# A nanobody against the longin domain of SEC22

The nanobody covered a patch where a helix lies beside a β-strand and its adjoining loop on the longin domain of the protein transport protein SEC22 from Yarrowia lipolytica. Nothing was assayed: all structures and effects on binding were predicted by a model.

Target sequence: LIMRASDGLPLSASVDDGQENLSEQKKQCKLVTQKLSANSADRASIESGNYVIHYLMKDGIVYYCISESSYPRKLAFSYLDELDREFQKSHGQEALKEGVRPYKFVEFDTFM

Starting nanobody: EVQLVESGGGLVQPGGSLRLSCAASGFTFKDNLMSWVRQAPGKGLEWIGRISISGSTYYNPSLKSLVTISRDNSKNTLYLQMNSLRAEDTATYYCARGLIIIDTGEEIFLIWGQGTTVTVSS

Residues are numbered sequentially along each chain, not by an antibody scheme.

At the start, the binder's CDR3 loop made most of the contacts. Its Ile100 and Ile102 formed backbone hydrogen bonds with Glu47 and Ser45 of the target strand, and its Asp103 made a salt bridge with target Arg73. Binder Leu99, Ile108, Leu110 and Ile111 together covered target Ile46 and the helix residues Gln28, Leu31, Val32 and Lys35. Binder Arg97 paired with target Glu24, and Asn32 in CDR1 hydrogen-bonded to target Glu24 and Gln28.

1. The replacements Ile100Leu, Asp103Glu and Phe109Tyr were together predicted to be neutral. Leu100 kept the backbone bond to target Glu47. The longer Glu103 held the salt bridge and added packing against target Ala44, Ser45 and Arg73, but binder Ile102 lost contact with target Ile46. The starting design remained the best so far.

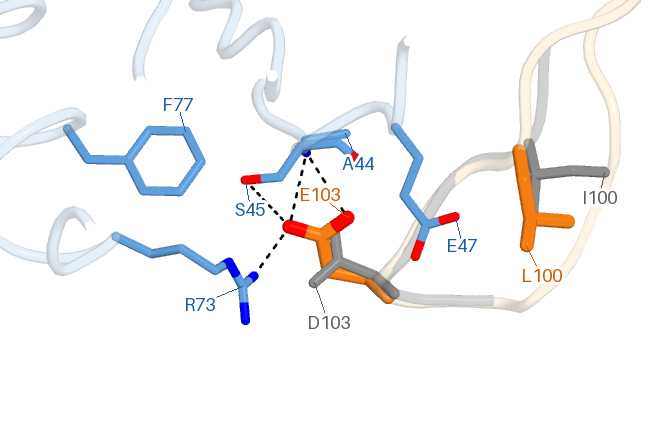
Asp103Glu and Ile100Leu near target Ser45, Glu47 and Arg73, with old side chains gray, new ones orange and target residues blue. Each close-up shows one of several predicted models, with close polar atoms joined by dashes; a bond that most other predictions lack is treated as absent in the text.

2. Asp31Leu, Ile100Pro, Asp103Glu and Gly105Gln left predicted binding about the same and were not kept. Even proline, which has no backbone NH, preserved the bond to target Glu47, suggesting that position 100 supplied the carbonyl. Binder residues 31 and 105 had no steady target contact before or after.

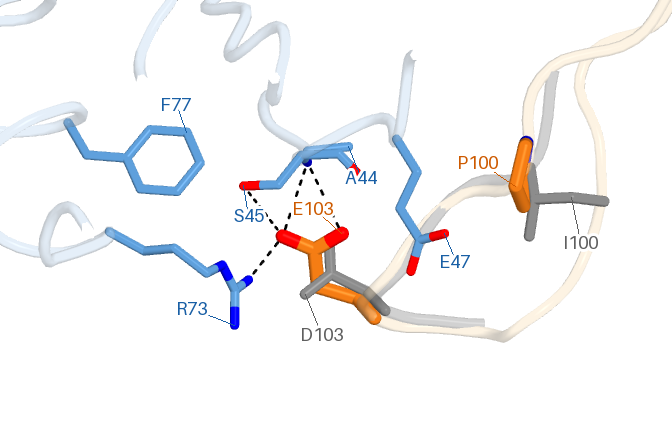
Asp103Glu and Ile100Pro with target Ser45, Glu47 and Arg73.

3. Phe27Arg, Arg97Lys, Ile100His and Leu110Glu were predicted to be tolerated, without gain, and were set aside. Lys97 preserved the salt bridge to target Glu24. Glu110 gave up the leucine's contact with target Val32 and approached the like-charged Glu24, but a new hydrogen bond to target Gln28 may have compensated.

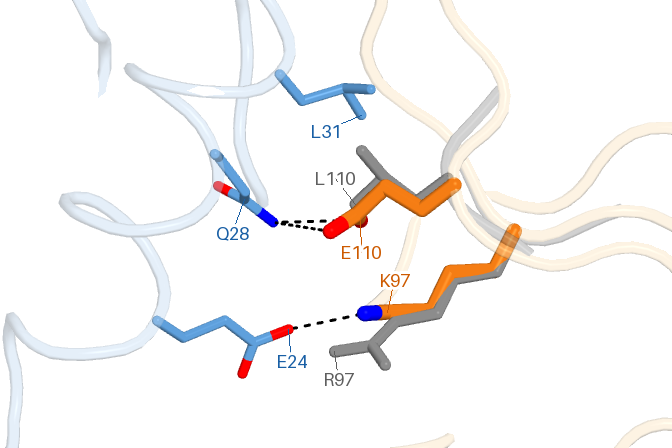
Leu110Glu and Arg97Lys with target Glu24, Gln28 and Leu31, the old binder superimposed on the new pose.

4. With Asn32His and Ile101Asn, predicted binding was weaker. The model could not place this variant reliably, leaving only the old contacts as evidence. Histidine may have fitted poorly where Asn32 bonded to target Glu24 and Gln28. Ile101 had only grazed the target strand, though its replacement could also have contributed.

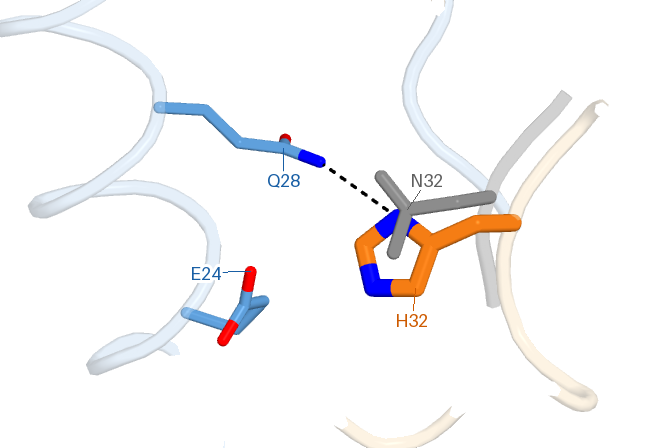
Asn32His beside target Glu24 and Gln28.

5. Asp31Asn, Ser54Arg, Ile100Leu and Asp103Glu were predicted to be slightly beneficial, giving a new best design so far. Arg54 in CDR2 hydrogen-bonded to target Asn50, where serine had made no steady contact, and Asn31 brushed target Gly49. Leu100 and Glu103 behaved as in neutral variant 1, so the new contacts with the target loop plausibly supplied the small gain.

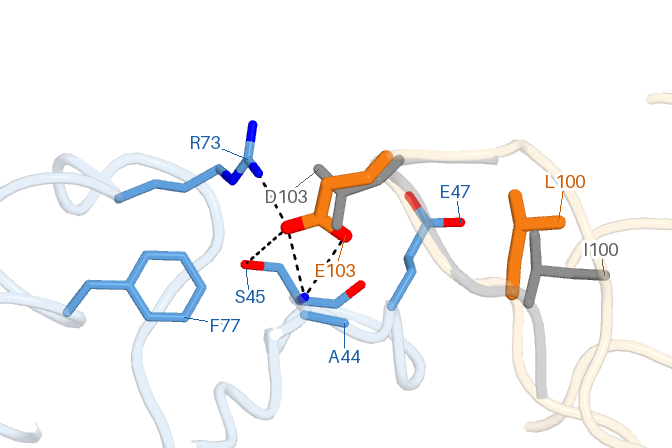
Asp103Glu and Ile100Leu with target Ala44, Ser45, Glu47 and Arg73.

6. Glu103Trp and Leu110Phe were predicted to be strongly deleterious, and no dependable pose emerged. Tryptophan could not replace the salt bridge to target Arg73, while phenylalanine may have crowded target Gln28, Leu31 and Val32, where leucine had rested. Either could explain the loss.

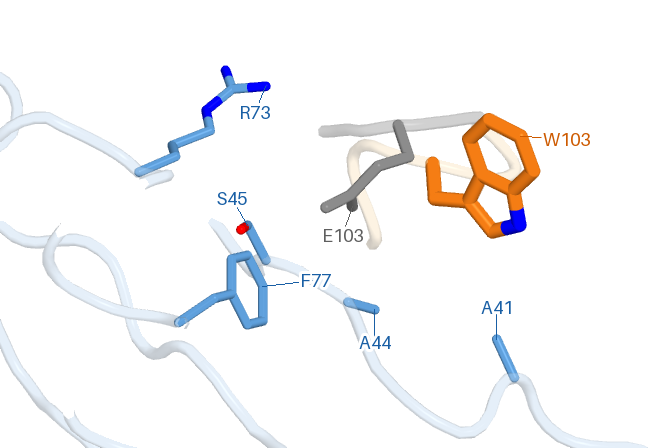
Glu103Trp with target Ser45, Arg73 and Phe77.

7. Asn31Thr, Leu100Tyr, Ile102Lys and Leu110Trp made the nanobody much less likely to bind, by the model, and its placement became uncertain. Ile102 had lain against target Ser45, Glu47 and Val52, where partly burying a charge could be costly. Position 110 again received an aromatic ring, perhaps too bulky for the target helix.

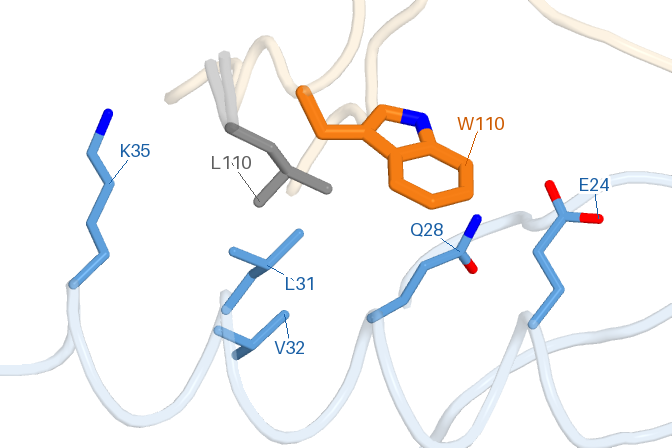
Leu110Trp with target Gln28, Leu31, Val32 and Lys35.

8. Predicted binding was far weaker with Ile53Asp, Ile101Asn, Ile102Tyr and Glu103Val. The new pose was too doubtful to interpret. Valine removed the charge facing target Arg73, tyrosine enlarged the side chain beside target Val52, and aspartate put a charge where Ile53 had rested on target Gly49. No single cause could be isolated.

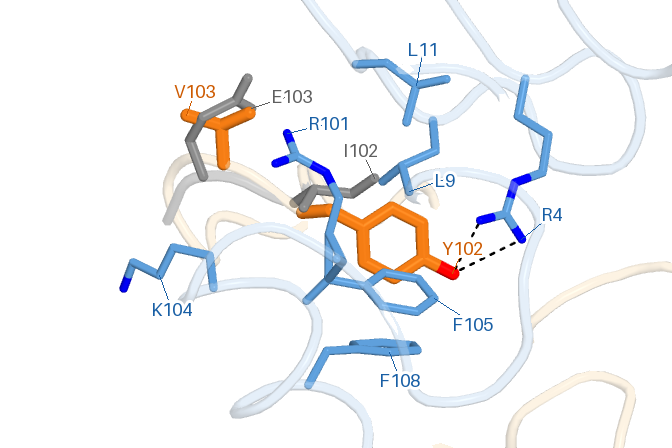
Ile102Tyr and Glu103Val with target Arg4, Leu9, Leu11 and Phe105, the old binder superimposed on the new pose.

9. Arg97Ser, Leu100Ser, Ile101Trp and Ile108Asp were predicted to be severely damaging, with no trustworthy pose. Ile108 had packed against target Lys35 and Ile46, and a short, charged aspartate would probably cover those carbon surfaces poorly. The other replacements, including a large ring beside the target strand, may have added to the harm.

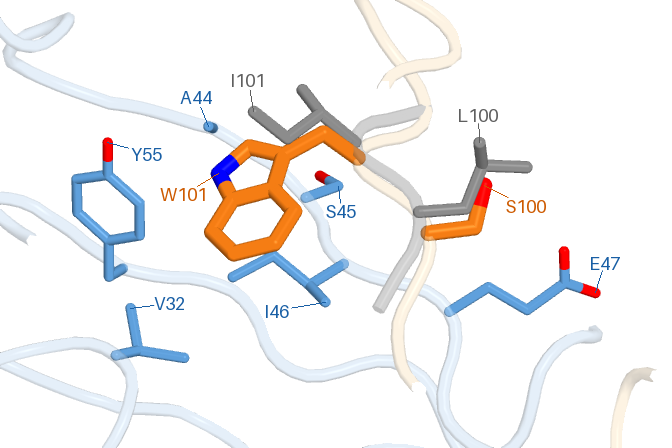
Ile101Trp and Leu100Ser with target Ser45, Ile46 and Glu47.

10. Lys30Arg, Ser52Asn and Gly98Ala were predicted to be advantageous and joined the replacements from variant 5 in the best design so far. None of these positions touched the target steadily, and binder Asn32 lost its bond to target Gln28, so the contacts did not explain the gain. Alanine is less flexible than glycine and might have steadied CDR3.

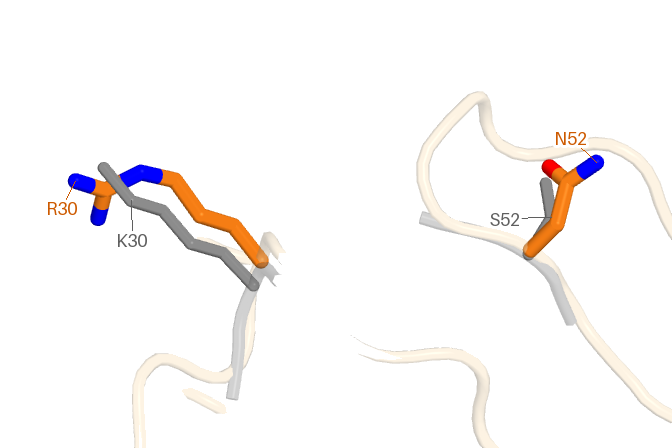
Lys30Arg and Ser52Asn, with no target residue near enough to draw.

11. Ile102Tyr with Glu103Asp made predicted binding far weaker and left the pose unresolved. Aspartate had reached target Arg73 in the starting design, so suspicion fell mainly on tyrosine, whose ring may not have fitted the isoleucine's place against target Glu47 and Val52.

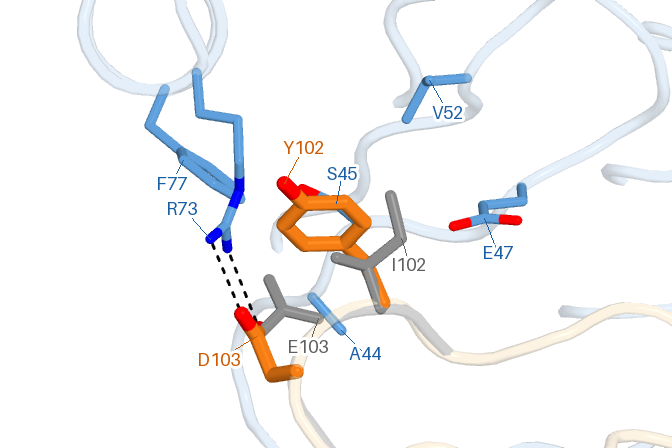
Ile102Tyr and Glu103Asp with target Ser45, Glu47, Val52 and Arg73.

12. Leu99Met, Ile101Leu and Glu103Asp were predicted to be neutral and were not carried forward. Met99 still covered target Gln28 and Ile46, though no longer Ser48. Asp103 lost the glutamate's packing and its bonds to target Ser45 but retained the salt bridge. Either acid therefore seemed adequate, strengthening the case against tyrosine in variant 11.

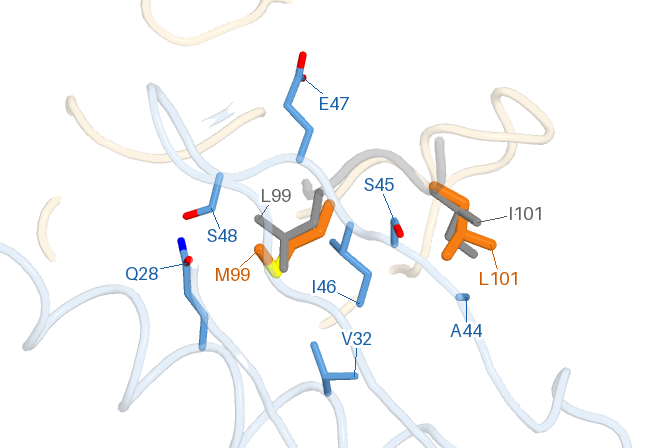
Leu99Met and Ile101Leu with target Gln28, Ser45, Ile46 and Ser48.

13. With Gly55Ser and Arg97Asn, predicted binding was stronger, and this became the best design so far. Neither new residue contacted the target steadily, and the salt bridge to target Glu24 disappeared. Instead, the backbone of binder Thr28 bonded to Glu24, and binder Asn32 regained its bonds to target Glu24 and Gln28. Removing the long arginine may have let CDR1 settle against the helix, although Ser55 could share the credit.

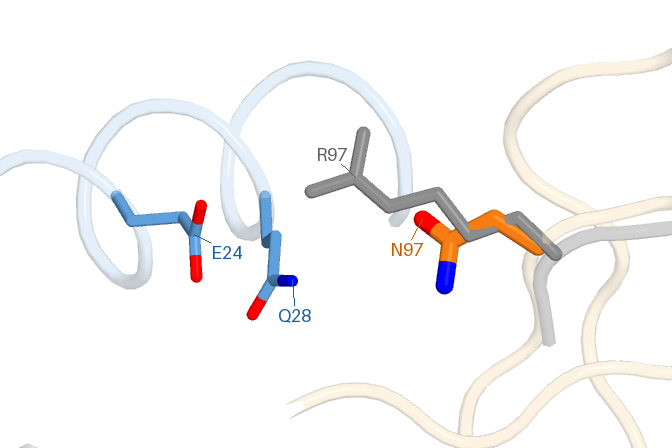
Arg97Asn with target Glu24 and Gln28.

14. Ile102Tyr and Phe109Glu were predicted to be deleterious. Tyr102 kept the backbone bond to target Ser45 but left Glu47 and Val52 to lean on target Arg73, against which binder Glu103 no longer packed. Binder Asn32 also lost its hydrogen bonds. A new bond from the Glu109 backbone to target Lys35 apparently could not offset these losses.

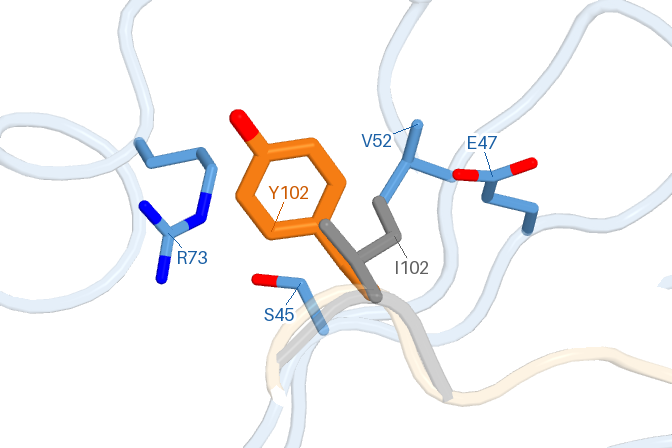
Ile102Tyr with target Ser45, Glu47, Val52 and Arg73.

15. The variant carrying Phe27Lys, Thr28Lys, Asn32Arg and Ile108Gln was much less likely to bind, by the model, which found no convincing placement. Positive charges might seem suited to target Glu24, but these long, clustered side chains may have disrupted CDR1's hydrogen bonds. Glutamine also put a polar group where Ile108 had covered target Ile46.

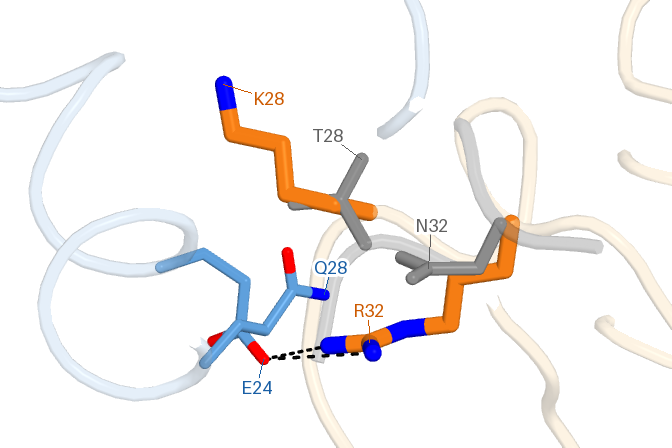
Asn32Arg and Thr28Lys with target Glu24 and Gln28.

The best design overall was variant 13, carrying Lys30Arg, Asp31Asn, Ser52Asn, Ser54Arg, Gly55Ser, Arg97Asn, Gly98Ala, Ile100Leu and Asp103Glu. Its predicted binding was far stronger than at the start, although the model was only moderately confident of the interface.

Final sequence: EVQLVESGGGLVQPGGSLRLSCAASGFTFRNNLMSWVRQAPGKGLEWIGRINIRSSTYYNPSLKSLVTISRDNSKNTLYLQMNSLRAEDTATYYCANALLIIETGEEIFLIWGQGTTVTVSS

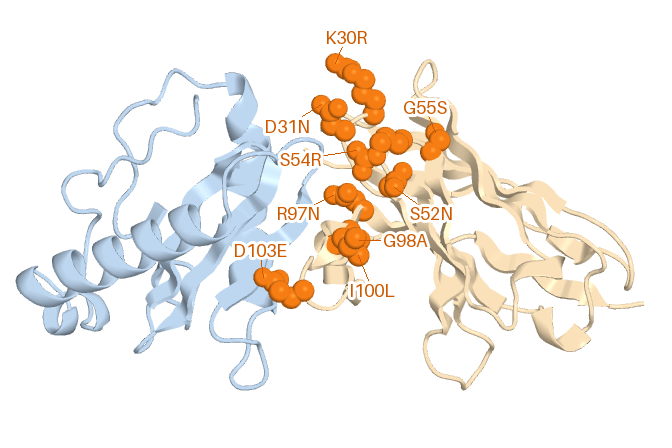
The final complex, with the target pale blue, the binder pale orange and side chains that differ from the start as orange spheres.

The predictions favored a CDR3 that paired its backbone with target Glu47 and Ser45 through positions 100 and 102. Position 100 accepted varied side chains, whereas 102 did best as isoleucine: every variant with tyrosine or lysine there fared worse. Position 103 appeared to need an acid, of either length, facing target Arg73.

Over the target helix and Ile46, the favored designs kept aliphatic side chains at binder positions 99, 108, 110 and 111, although glutamate was tolerated at 110. They also kept binder Ile53 against target Gly49 and binder Asn32 facing target Glu24 and Gln28, while the salt bridge from position 97 was dispensable. Because replacements always came in groups, the cautions are inferences, but the predictions argued against aromatic rings at 110, polar residues at 108, larger residues at 32 and loss of the negative charge at 103.